Engineer: The target is a transcriptional regulator from Archaeoglobi, possibly just one domain: MLLREELFTQSGNEKGKKVLKLLARSGVCEVLFKLETGPRKFSQLMFDVKINPGALSRHLKTLVELGAVSKNDLEMYELTEYGRELISILRQFFEVGDYSKLRIRTSYFE

The starting nanobody, numbered sequentially along its chain: QVQLQESGGGLVQAGGSLRLSCAASGNPDSNAILGWYRQAPGKEREFVAAITLAGIIRYADSVKGRFTISRDNAKNTVYLQMNSLKPEDTAVYYCASNQKRYWGQGTQVTVSS

Predicted starting complex, target first:
Amino acid sequence: MLLREELFTQSGNEKGKKVLKLLARSGVCEVLFKLETGPRKFSQLMFDVKINPGALSRHLKTLVELGAVSKNDLEMYELTEYGRELISILRQFFEVGDYSKLRIRTSYFE
Amino acid sequence: QVQLQESGGGLVQAGGSLRLSCAASGNPDSNAILGWYRQAPGKEREFVAAITLAGIIRYADSVKGRFTISRDNAKNTVYLQMNSLKPEDTAVYYCASNQKRYWGQGTQVTVSS
């Protein structure tokens, strides 16, 4: 499959660096993980992530502009396919981030 | 619900150019990613190009350097400028929102030798 979301995250240019910098900001990964279980209104995200409205607004704006999140017909935020693949890559990144954890598990493909 | 309407398809000789347009309904935030896929007869639908609101662009290898994607966020419209067309570019071209979430009806592009 040539159209995996890594086309948007692994470009290795300045826009890819923007995505990485955004993901490092407080609350951003938590917003993405909360949306993994379904669409959420702004107020639901604010409460669930325990994030002030100004920061949440900026994070959501950037996530939408980068294509990881979109608003649906009910004015709720939801993950795009790109956003879901980004989360998948993030989970793998966190699994490998400690050198003492050694290896990517072969059973991951289950 | 997002509705997508393609236009600009047609018949063109090899080496020629076409510009496809796709108007999307709804708020631009509902179309965070706009893009193009194509399907040739007897083949599976394949990715061509995509662009986000922030202007992050991706192309399939087969079209890099020949095709240019752009979007007008105020009009909620995405364009595909197709140059140096080849017979193997013959396909129905589909506009898509948020990768594969919403699809247009498709527009036929036929490139004759």
């Amino acid at each position: 499959m040539l159209l995996r979301e890594e086309l948007f995250t692994q470009s290795g240019n300045e826009k890819g660096k923007k995505v990485l910098k955004l993901l490092a900001r407080s609350g951003v990964c938590e917003v993405l993980f909360k949306l993994e279980t379904g669409p959420r209104k702004f107020s639901q995200l604010m409460f669930d992530v325990k994030i002030n409205p100004g920061a949440l607004s900026r994070h959501l704006k950037t996530l939408v502009e980068l294509g990881a999140v979109s608003k649906n017909d009910l004015e709720m935020y939801e993950l795009t396919e790109y956003g879901r693949e980004l989360i998948s890559i993030l989970r793998q990144f966190f699994e490998v981030g400690d050198y003492s954890k050694l290896r990517i598990r072969t059973s991951y493909f289950e | 619900q997002v509705q997508l309407q393609e236009s600009g398809g047609g018949l063109v000789q090899a080496g020629g150019s076409l510009r496809l347009s796709c108007a999307a309904s709804g708020n631009p935030d509902s179309n965070a990613i706009l893009g193009w896929y194509r399907q040739a007869p007897g083949k599976e639908r394949e990715f061509v190009a995509a662009i986000t609101l922030a202007g992050i662009i991706r192309y399939a290898d087969s079209v890099k350097g020949r095709f240019t994607i752009s979007r007008d966020n105020a009009k909620n419209t995405v364009y595909l400028q197709m140059n140096s067309l080849k017979p193997e570019d013959t396909a129905v071209y589909y506009c898509a929102s948020n990768q594969k979430r919403y699809w247009g009806q498709g527009t036929q592009v036929t490139v004759s030798s």

Analyst: Every structure and binding effect here is computed, not measured.

Engineer: Which binds more strongly, the start or a mutant with A to L at position 54, I to L at 56 and Q to E at 99?

Analyst: The mutant is predicted stronger and becomes the baseline. In CDR2, L54 adds contact with target K18 and L66, and L56 with target V19. In CDR3, E99 hydrogen-bonds to the target backbone at E81 as well as Y82. No single swap can take the credit.

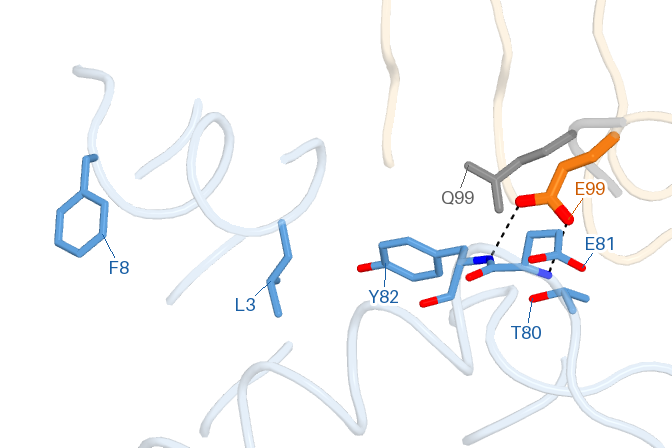
Q to E at position 99 near target E81 and Y82, with the old side chain gray, the new orange and the target blue. Each close-up shows one of several predicted models, with close polar atoms joined by dashes; the text counts only contacts that most of the models share.

Engineer: Any benefit from S to R at position 30, in CDR1?

Analyst: Yes, a predicted benefit, so it joins the baseline. Serine only grazes target S70 and K71. Arginine lies against K71 and forms salt bridges with target D73 and E75, suggesting that a long, positive side chain suits this acidic patch.

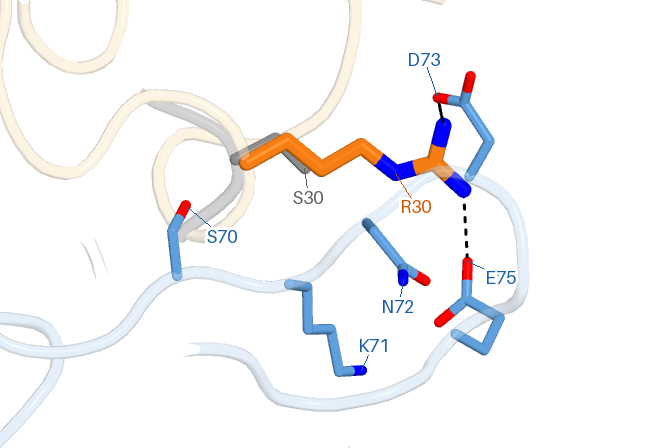
S to R at position 30, near target K71, D73 and E75.

Engineer: Is N to F at position 31, with L to I at 56 and E to N at 99, worth synthesizing?

Analyst: No, it is predicted to bind far worse. The baseline's L56 touches target K15, and its E99 bonds to the target backbone. The mutant cannot be placed reliably, leaving the cause unclear.

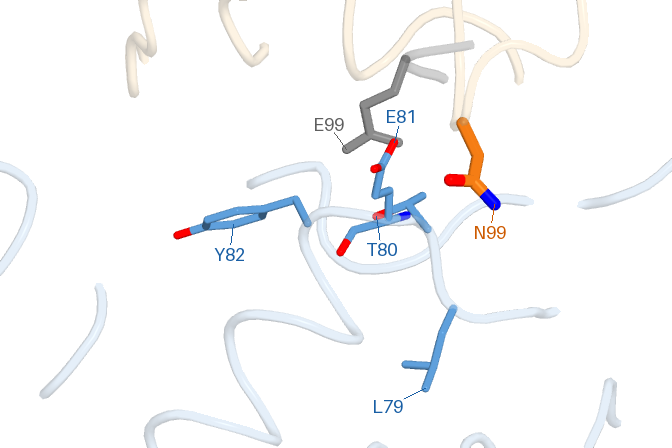
E to N at position 99, near target E81 and Y82.

Engineer: How does the baseline rank against D to T at position 29, R to T at 30 and R to F at 58?

Analyst: The baseline is predicted far stronger. The mutant has no dependable placement. It removes three charges that pair with the target, which may explain the loss: D29 with target K71, R30 with target D73 and E75, and R58 with target E5.

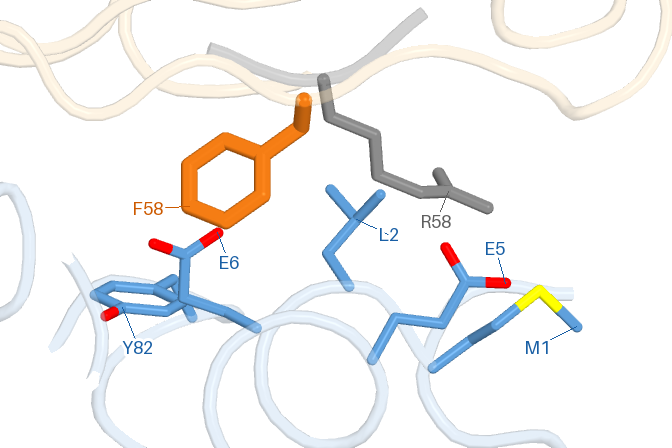
R to F at position 58, near target E5 and E6.

Engineer: Any gain from L to I at position 56 alone?

Analyst: None; it is a large predicted liability, with no trustworthy binding position. Leucine rests against target K15, and isoleucine's branch nearer the backbone may fit poorly. This swap could be enough to explain the earlier triple mutant containing it.

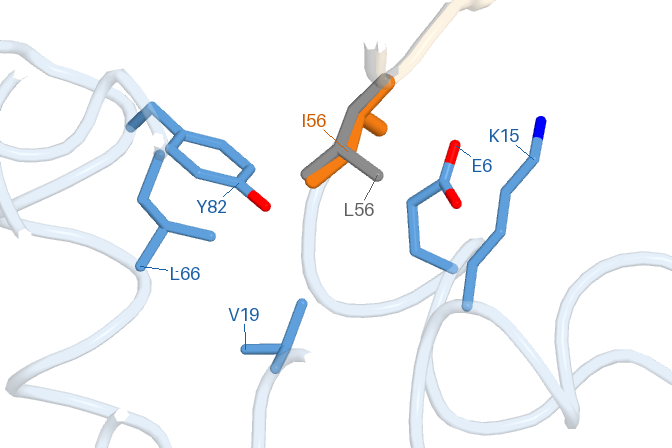
L to I at position 56, overlaid on the baseline's pose, near target K15, V19 and L66.

Engineer: Would you make R to H at position 30, A to R at 32 and T to I at 52?

Analyst: No, expect far weaker binding. The model cannot settle this mutant on the target. Histidine probably forfeits R30's salt bridges, while larger residues may crowd A32's spot against target S70 and T52's against target L66 and G67.

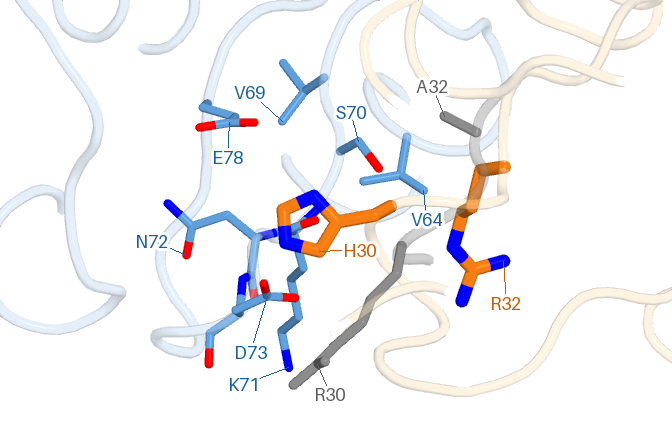
R to H at position 30 and A to R at 32, overlaid on the baseline's pose, near target S70, K71 and D73.

Engineer: Which is stronger, the baseline or R to L at position 30, I to E at 33 and L to I at 54?

Analyst: The baseline, by a wide predicted margin; the mutant's placement is uncertain. It loses R30's charge, puts an acid where I33 meets target G67, T80 and Y82, and changes the branching beside target E65. Any of these could hurt.

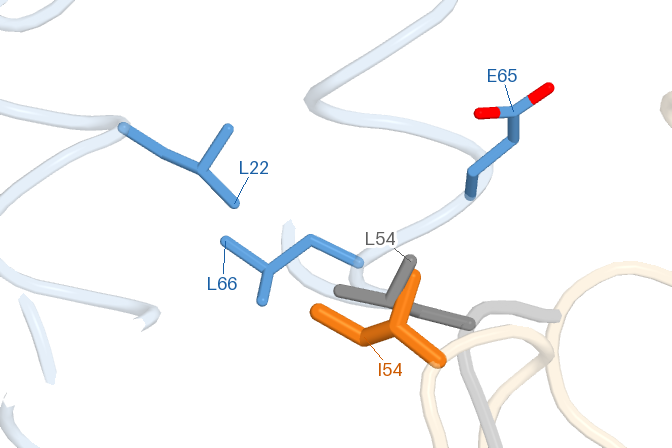
L to I at position 54, near target E65 and L66.

Engineer: Any benefit from N to F at position 31, L to A at 54 and E to N at 99?

Analyst: Yes, binding is predicted to improve, making this the baseline. The pose shifts. N99 trades E99's contacts for hydrogen bonds to target E78 and the L79 backbone, and its own backbone bonds to target E81. A neutral amide may suit these acidic neighbors. A54 keeps the backbone bond to target E65, F31 only brushes target S70, and D29 loses its salt bridge. The swaps' contributions cannot be separated.

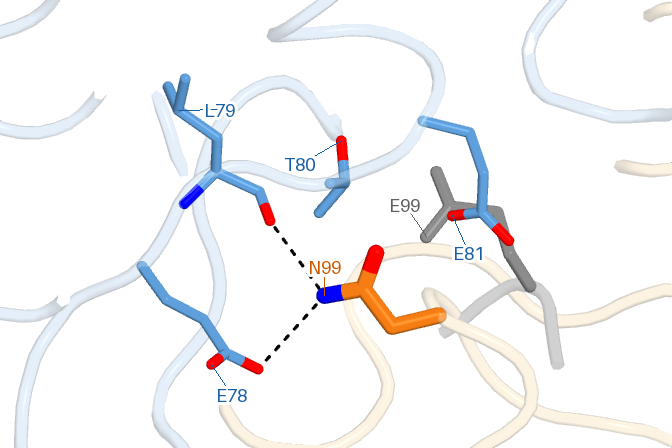
E to N at position 99, with the old binder overlaid on the new pose, near target E78, L79 and E81.

Engineer: Is T to S at position 52, in CDR2, worth synthesizing?

Analyst: No, predicted binding is far worse. Serine keeps the hydrogen bond to the target's L66 backbone, but exchanges close contact with L66 and G67 for target Y82. Threonine's methyl probably provides a snug fit.

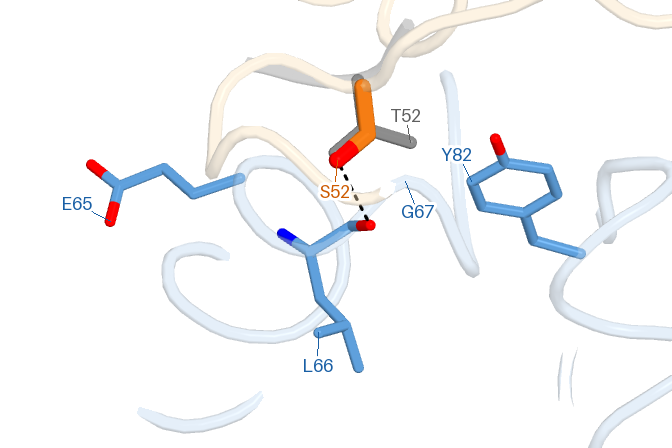
T to S at position 52, near target L66, G67 and Y82.

Engineer: Rank S to G at position 97, in CDR3, against the baseline.

Analyst: The baseline is predicted far stronger. Neither residue steadily touches the target, so direct contacts don't explain it. Glycine may loosen the loop: among mixed changes elsewhere, binder N99 loses its bond to target E78.

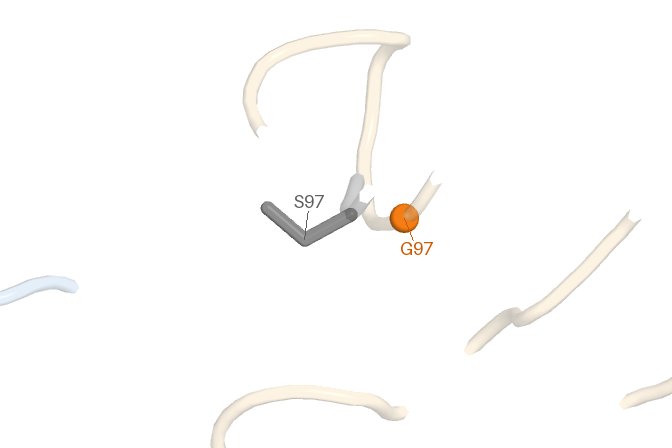
S to G at position 97, with no target residue close enough to draw.

Engineer: Does A to W at position 32 help?

Analyst: No, it carries a large predicted penalty. Alanine nestles against target V64 and S70, while the tryptophan mutant finds no convincing placement. There is probably too little room.

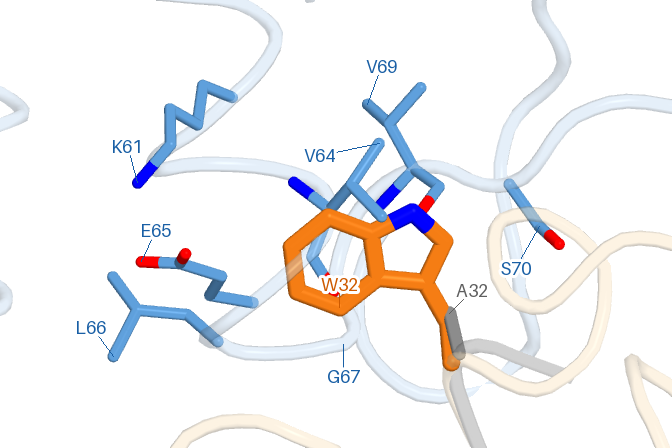
A to W at position 32, overlaid on the baseline's pose, near target V64 and S70.

Engineer: Is R to S at position 30 worth making?

Analyst: No, it is expected to bind worse. The salt bridge to target E75 disappears, and serine only skims target S70 and K71. Arginine's reach and charge seem useful in this pose too.

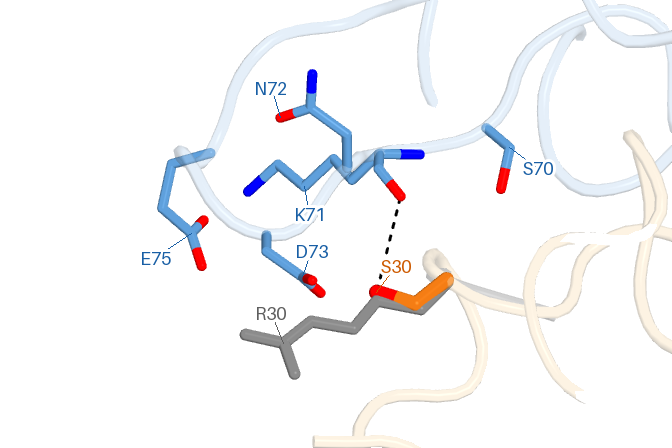
R to S at position 30, near target S70, K71 and E75.

Engineer: Which binds better, N to T at position 99 or the baseline?

Analyst: The baseline is predicted far stronger. Threonine makes only glancing contact with target E81, losing the bonds to target E78, L79 and E81. Its hydroxyl apparently cannot replace asparagine's amide.

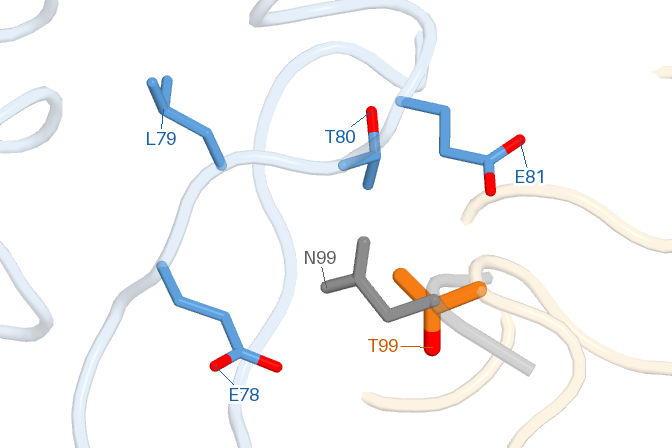
N to T at position 99, near target E78, L79 and E81.

Engineer: Any benefit from G to A at position 55?

Analyst: No predicted benefit or harm, so the baseline stays. Both residues hydrogen-bond to target K15 through their backbone, which is probably why a methyl is tolerated.

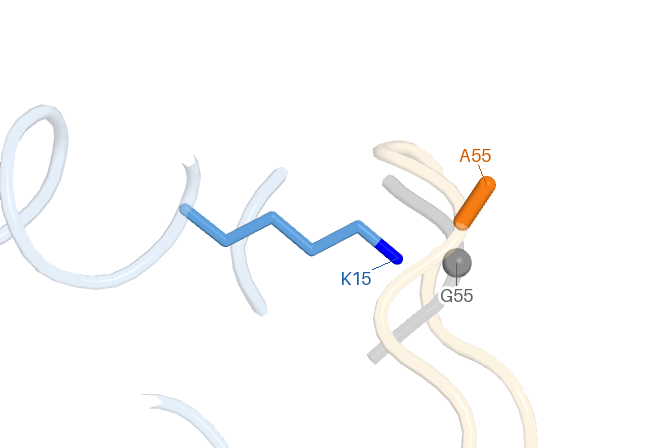
G to A at position 55, near target K15.

Engineer: Should I synthesize D to Y at position 29, R to T at 30 and R to L at 58?

Analyst: No, the prediction is far weaker binding. Y29 adds contact with target K61 and Y77, but T30 loses the salt bridge to target E75, and L58 loses the one R58 now makes with target E85. The added surface may not make up for those charge pairs.

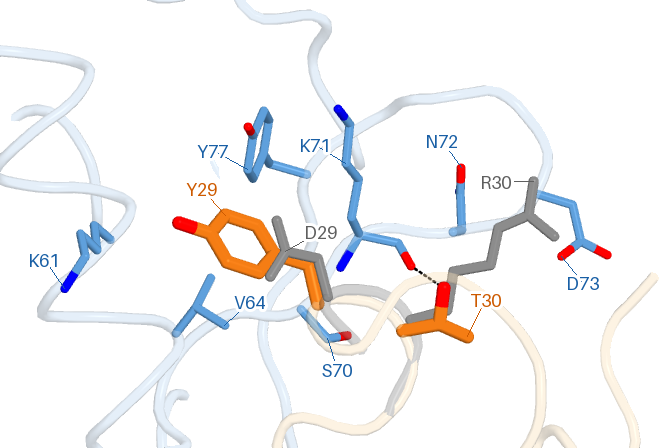
D to Y at position 29 and R to T at 30, near target K61, K71 and Y77.

Engineer: How does N to Q at position 99 rank?

Analyst: Far below the baseline in predicted binding, with no reliable placement. Glutamine contacts the target in the starting design, but may be too long to reproduce N99's bonds to target E78 and L79 in the shifted pose.

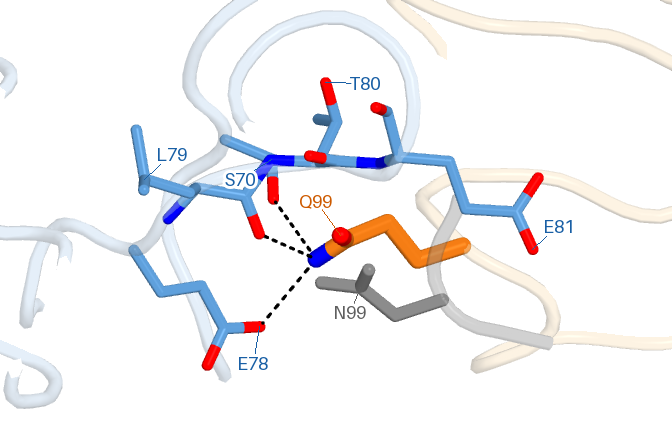
N to Q at position 99, near target E78, L79 and E81.

Engineer: Which design is best overall?

Analyst: The baseline with R30, F31, L56 and N99, predicted far stronger than the start, with a confidently modelled interface: QVQLQESGGGLVQAGGSLRLSCAASGNPDRFAILGWYRQAPGKEREFVAAITLAGLIRYADSVKGRFTISRDNAKNTVYLQMNSLKPEDTAVYYCASNNKRYWGQGTQVTVSS

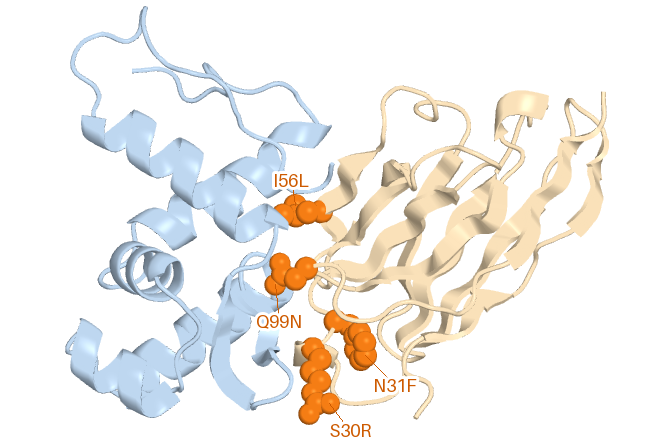
The final complex, target pale blue and binder pale orange, with side chains that differ from the start as orange spheres.

Engineer: What does this target want from a binder?

Analyst: In CDR1, the predictions favor arginine at 30 reaching target E75, and a small residue at 32 against target V64 and S70. Binder D29 and I33 also contact the target, though neither is changed alone.

In CDR2, they favor threonine at 52 against target L66 and G67, and leucine at 56 against target K15, L66 and Y82. Binder positions 53 to 55 supply backbone hydrogen bonds, and R58 pairs with target E85.

In CDR3, they favor serine at 97 and asparagine at 99, bonding to target E78 and L79, supported by binder N98, R101 and Y102.

They disfavor bulk at 32, glycine at 97 and removing the arginine at 30. Even close substitutes are predicted to be costly: serine at 52, isoleucine at 56, and threonine or glutamine at 99 in the final pose.